The target is holo-[acyl-carrier-protein] synthase from Actinomycetes, an enzyme that attaches phosphopantetheine to acyl carrier protein. Its binding site is a largely hydrophobic surface of helices and loops, bordered by arginines.

Target sequence: MSANVRVGVDVLLRERFHRLARHPRYRSLLFTAAELDQAPAPASAQRVEEYLAGRFAAKEAVAKVLGTGFLRGIVWHDIEVLRDPRGGPYVNLGRSAQEAADANRLSDISVSITHQGPVVVSVAAGLST

Starting minibinder, 76 residues: MSKYFRLIIKDEDGEVLLDRRFLREKPFEIEAAVLLTVFAFSSDPTDEKVDSALDRAVAAAKNGEDELTITIKRRR

This is the structural model for those sequences.
Amino acid sequence: MSANVRVGVDVLLRERFHRLARHPRYRSLLFTAAELDQAPAPASAQRVEEYLAGRFAAKEAVAKVLGTGFLRGIVWHDIEVLRDPRGGPYVNLGRSAQEAADANRLSDISVSITHQGPVVVSVAAGLST
Amino acid sequence: MSKYFRLIIKDEDGEVLLDRRFLREKPFEIEAAVLLTVFAFSSDPTDEKVDSALDRAVAAAKNGEDELTITIKRRR
Repeated sequence: MSANVRVGVDVLLRERFHRLARHPRYRSLLFTAAELDQAPAPASAQRVEEYLAGRFAAKEAVAKVLGTGFLRGIVWHDIEVLRDPRGGPYVNLGRSAQEAADANRLSDISVSITHQGPVVVSVAAGLST
Repeated sequence: MSKYFRLIIKDEDGEVLLDRRFLREKPFEIEAAVLLTVFAFSSDPTDEKVDSALDRAVAAAKNGEDELTITIKRRR
């Protein structure tokens, strides 16, 4: 029995996310309470925005691993990227995202996030059987 | 009246960017989908049309409309 690795990559320009973040409700619309509660504190709005840009890129990368068309059948808030005990990003799937993972026989979905100058990059990977 | 509301977002050339049904009782999912679609495809995600699209979609769903089509200007 063999397993395959499915990979999703998202490259996000920080300036573009900054423009999205000018929308006054972007936090509640795009992030769960748990994701928002883990933002750096005390922190400037700029540092919180940078943290959230990383989470946004990770959620996009996970969505690509799940193999769904853009927003087809997955509730955005069902893809959570939280902080594990070691401080690294951890993927938590709510019902619609878990259903998509199960439909594609995906498990062990993980992400990495890096910030480099004007860009944020996230890679997500999952095991497909 | 159906529990579902259909949201269609197209670019100026008529290409479908989003076509999805939502529960009327979950307006945050509708609003999130609008914002995400604009961010993915629009030339300017802070465009005044984004705010109008958010209000129109939620109002249409709340007022019992079965669907709404929104057109946005697509980035290249």

The binder's first helix lays L35, L36 and F39 against this surface, while R20, on its second strand, reaches the target loop around L71. All structures and binding effects here are computed by a predictive model rather than measured. Each mutant is made from the template, the best binder so far.

Compared with the template, R20->A + F39->E is predicted to bind far more weakly, with no reliable pose. Binder R20 loses the side chain that hydrogen-bonds to the backbone of target L71 and I74. Glutamate brings charge to where F39 packed against target L12, R16, F17, L20 and F56. Either change could be responsible.

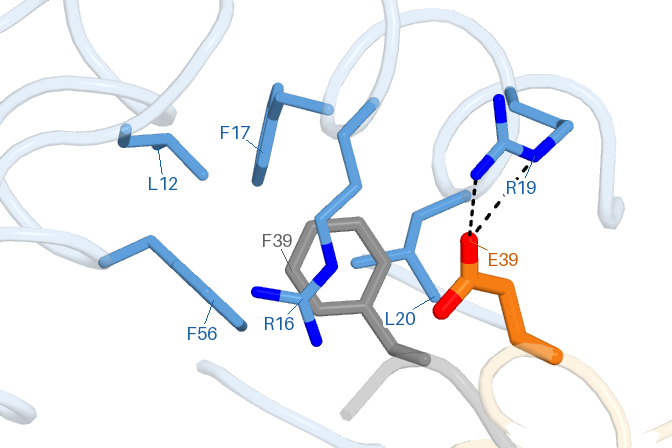
F39->E near target L12, F17, L20 and F56, with the old side chain gray, the new one orange and target residues blue. Only one of the repeated predictions is pictured each time, with dashes for its possible hydrogen bonds; a bond that most other predictions lack is treated as absent in the text.

For E31->Q + L35->Y, the predicted verdict is unfavorable. Glutamine gives up the salt bridge to target R25 and only grazes it. Tyrosine hydrogen-bonds to the backbone of target L20 but loses leucine's packing on target Y26, a trade that may not offset the lost charge pair.

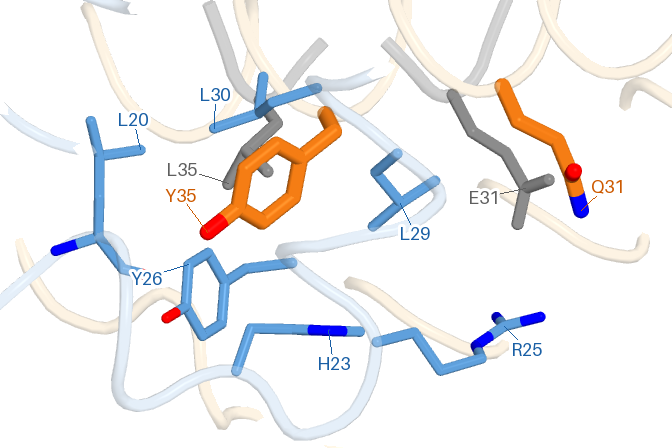
L35->Y + E31->Q near target L20, R25, Y26 and L29.

What E31->R + F39->Q produces in the model is much weaker binding, with no dependable pose. Arginine puts a positive charge beside target R25, and glutamine removes the ring from the hydrophobic patch. Both are plausible liabilities.

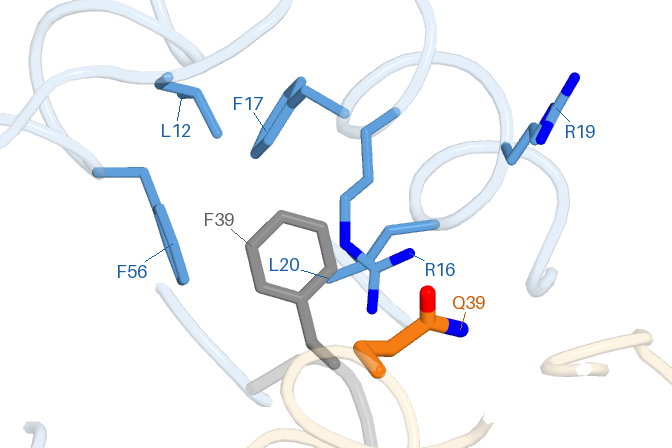
F39->Q laid onto the template's pose, near target L12, F17, L20 and F56.

L17->I + E29->I is predicted to impair binding severely, leaving the pose uncertain. Binder L17 only brushed target F70, and E29 rested on target V75. Such light contacts do not explain so large an effect.

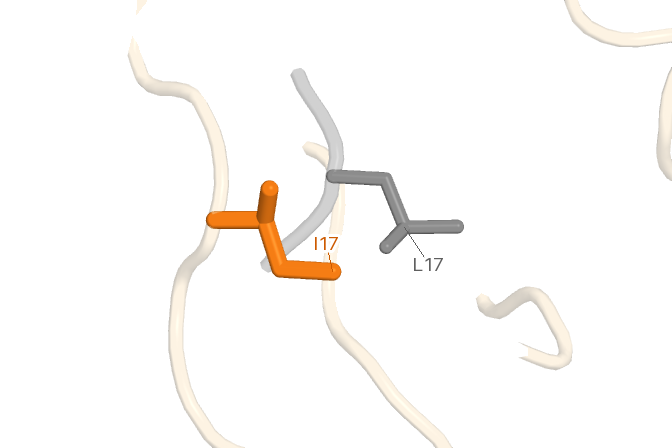
L17->I laid onto the template's pose, with no target residue close enough to draw.

With E29->D + F39->Y, the binder is expected to bind about as well as the template, which is retained. Aspartate still rests on target V75. Tyrosine loses target L12 and F17 but keeps R16, L20 and F56, suggesting that a conserved ring preserves enough packing.

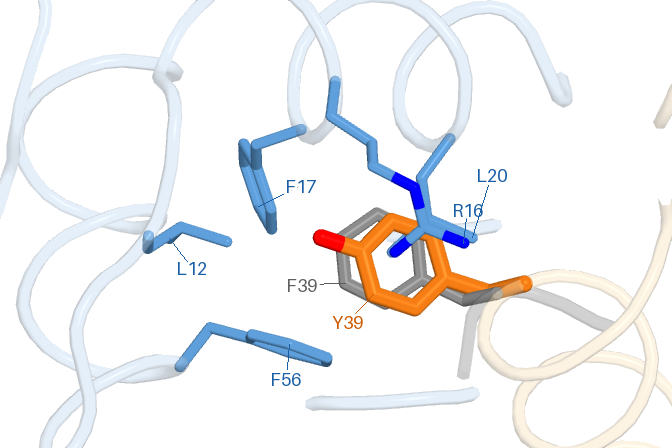
F39->Y near target R16, L20 and F56.

The computed effect of R20->L + E31->L is negative for binding. The leucines pack on target L71 and R72, and on target L29, respectively. Neither can make the hydrogen bonds or salt bridge of the residue it replaces, which probably explains the decline.

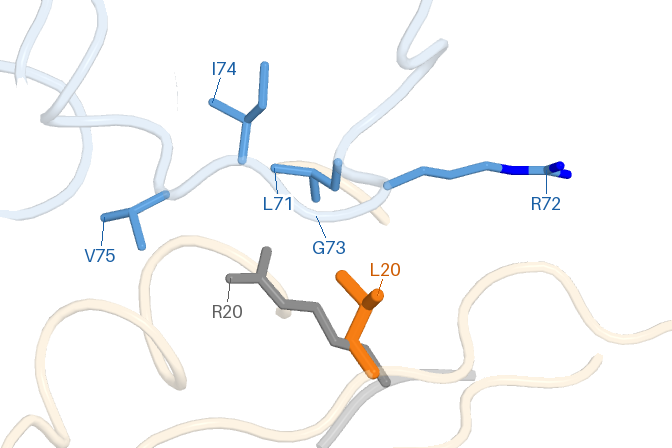
R20->L near target L71, G73 and I74.

Turning to R20->L + A33->F, the prediction is unfavorable. Phenylalanine reaches target F70 and V75, where alanine made almost no contact, but leucine retains only the packing on target G73. Both R20->L mutants lose the backbone hydrogen bonds, a possible common cause.

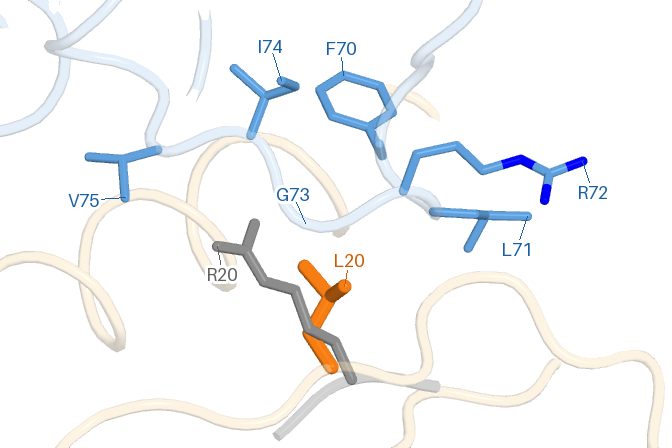
R20->L near target F70, L71, G73 and I74.

A32->Y + D51->Y yields far weaker predicted binding and no trustworthy pose. Binder A32 sat just within reach of target L29 and L30, where a rigid ring may not fit. Replacing D51 also removes the carboxylate that hydrogen-bonded to target H23.

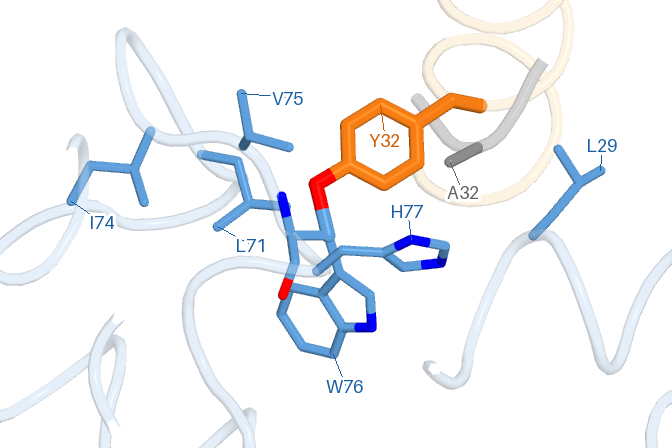
A32->Y near target L29, W76 and H77.

F39->Y + F41->L impairs binding in the model. Tyrosine now packs only on target R19 and L20, while leucine abandons target F70 and merely skims target R16. Since Y39 was tolerated earlier, suspicion falls on the loss of the F41 ring.

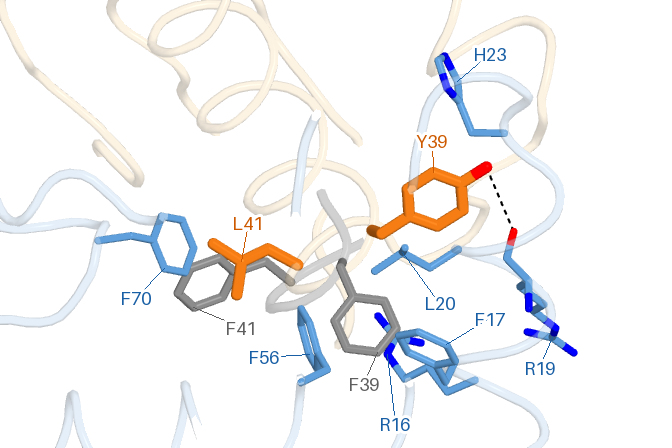
F39->Y + F41->L near target R16, L20 and F70.

With F39->Y + A40->Y, the binder is predicted to hold the target more tightly, and this mutant becomes the template. Y39 keeps most of phenylalanine's contacts. Where A40 touched only target F70, Y40 also packs against target E60 and hydrogen-bonds to it, while its backbone bonds to target R16. A ring tipped with a hydroxyl suits this mix of aromatic and acidic neighbors. Y39 brought no gain in earlier pairings, so Y40 is the likelier contributor, though it is never tested alone.

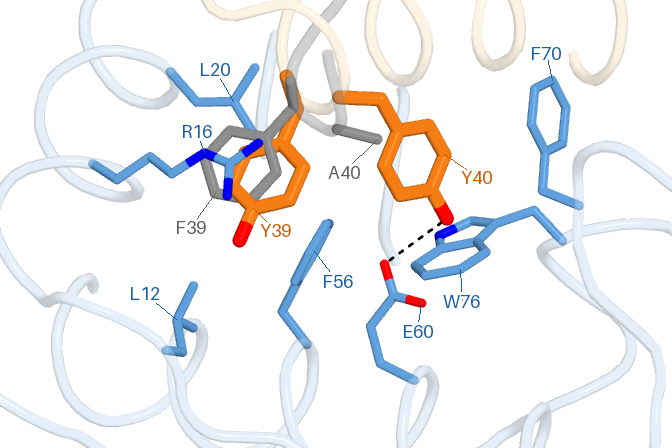
F39->Y + A40->Y near target R16, F56, E60 and F70.

Against the new template, F28->Y + L36->I is computed to be strongly negative for binding. Binder F28 packed on target S28, L29 and H77, and tyrosine keeps only H77. Isoleucine holds target L30, F56 and W76 but loses F70. Even conservative changes seem able to spoil a close fit.

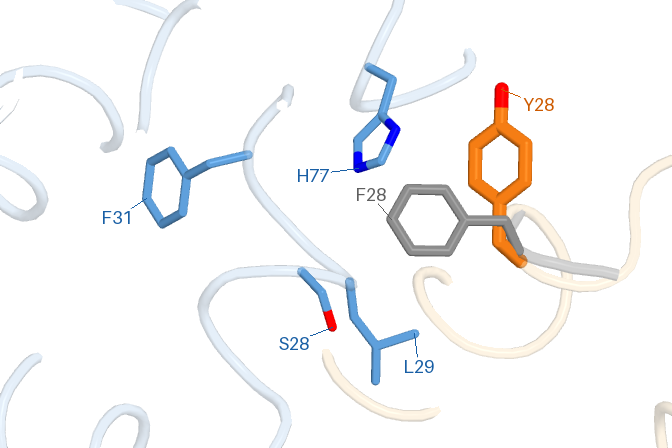
F28->Y near target S28, L29 and H77.

For F22->W + L54->F, the modelled verdict is very unfavorable. Binder F22 packed on target F70 in this template, whereas tryptophan finds no stable contact. Phenylalanine at 54 keeps target L29 and adds H23, apparently without compensating.

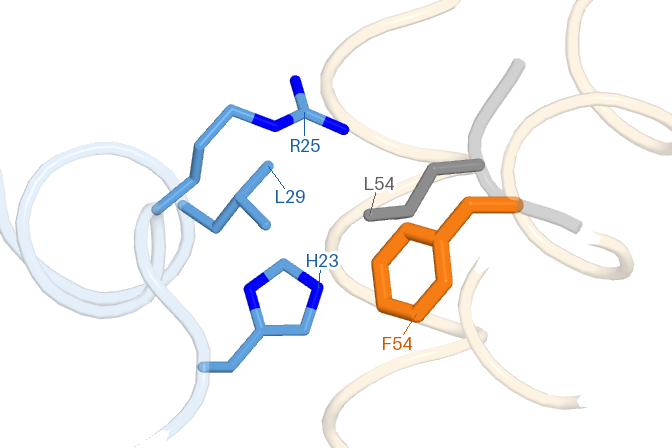
L54->F near target H23, R25 and L29.

What F28->M + Y40->L produces is much weaker predicted binding. Methionine, like tyrosine before it, keeps only target H77. Leucine still touches target F70 but cannot hydrogen-bond to target E60. This fits a role for Y40, although the change at 28 confounds the comparison.

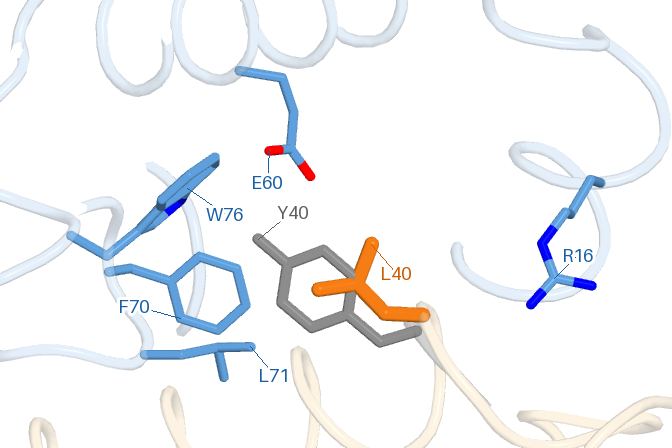
Y40->L near target R16, E60 and F70.

E29->K + L54->V is expected to impair binding greatly, and no convincing pose emerges. In this template, binder E29 hydrogen-bonds to target H77 and L54 packs on target L29. Lysine reverses the charge beside a basic surface, and valine may be too short to reach its partner.

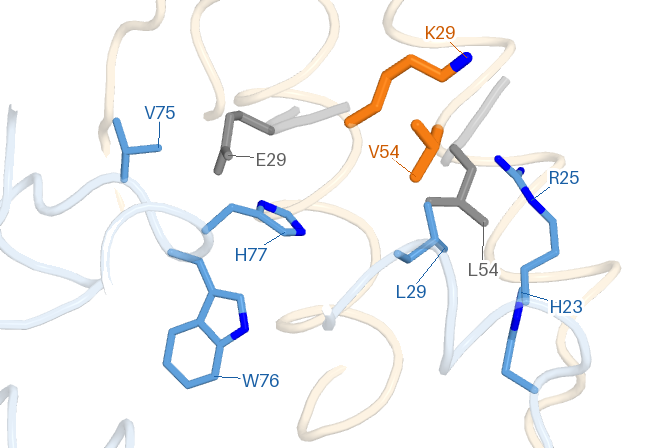
E29->K + L54->V laid onto the template's pose, near target L29, V75 and H77.

With P45->L + T46->D, the binder is modelled as binding more loosely. Leucine keeps proline's contact with target R19 but loses target L20. Aspartate forms no lasting contact where threonine packed on target R22, so nearby arginines do not guarantee a salt bridge.

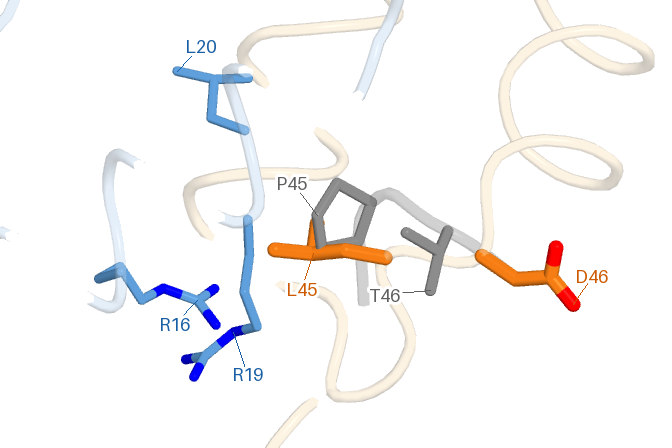
P45->L + T46->D near target R16, R19 and L20, with the template laid onto the new pose.

The computed effect of L17->Q + F22->W is strongly negative. Glutamine, like leucine, scarcely reaches target L71, while tryptophan again loses target F70. Both W22 mutants fare poorly, suggesting that the larger ring fits badly.

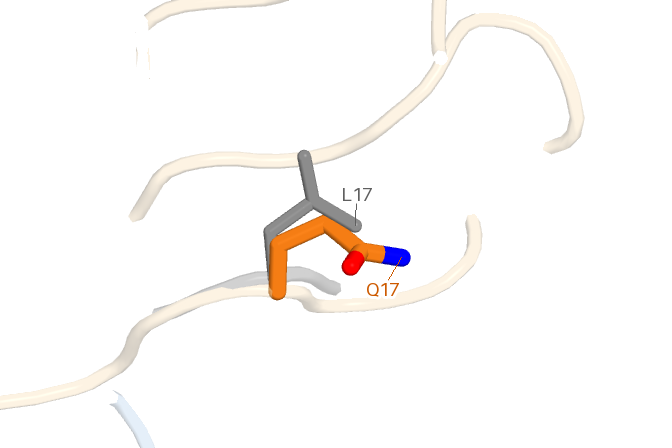
L17->Q, with the template laid onto the new pose and no target residue close enough to draw.

Looking at E31->Q + A32->Q, the predicted verdict is favorable, and this mutant becomes the template. Q31 replaces the salt bridge to target R25 with a hydrogen bond and still packs on target L29. Where alanine made only glancing contact, Q32 hydrogen-bonds to target H77 and the backbone of L29, and packs on L29 and W76. A flexible amide may fit where tyrosine could not. Binder D44 and D47 also gain salt bridges to target R19, although R20 loses two backbone bonds. Q31 appeared earlier in a weaker mutant, which points toward Q32 without isolating it.

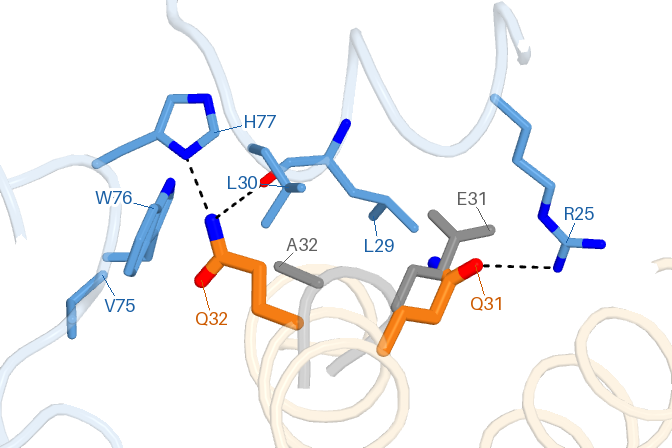
A32->Q + E31->Q near target R25, L29, W76 and H77.

The best design carries E31->Q + A32->Q + F39->Y + A40->Y. It is predicted to bind far better than the starting binder, with a confidently modelled interface.

Final sequence: MSKYFRLIIKDEDGEVLLDRRFLREKPFEIQQAVLLTVYYFSSDPTDEKVDSALDRAVAAAKNGEDELTITIKRRR

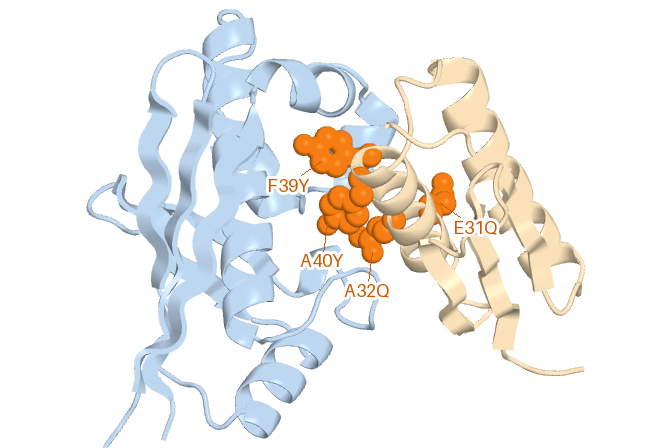
The final complex, with the target pale blue, the binder pale orange and side chains that differ from the start as orange spheres.

The predictions favor a binder helix with a hydrophobic center: leucines at 35 and 36 against target Y26, L29, L30, F56 and W76, and an aromatic ring at 39 against target L20 and F56. Phenylalanines at binder positions 22, 28 and 41 appear worth keeping. Around this center, they favor side chains that pack and hydrogen-bond at once: tyrosine at 40 for target E60, glutamine at 32 for target L29 and H77, and glutamine beside it at 31 for target R25. Binder R20 grips the backbone of the target's F70 loop, while D44, D47, D51 and D55 pair with target R19, R22 and R25.

Because every mutant carries two mutations, the cautions are inferences. The predictions disfavor nonaromatic polar residues at binder position 39, positive charge at 29 or 31, bulky rings at 32 or 35, tryptophan at 22, and exchanging the hydrogen-bonding side chains at 20 or 40 for leucine.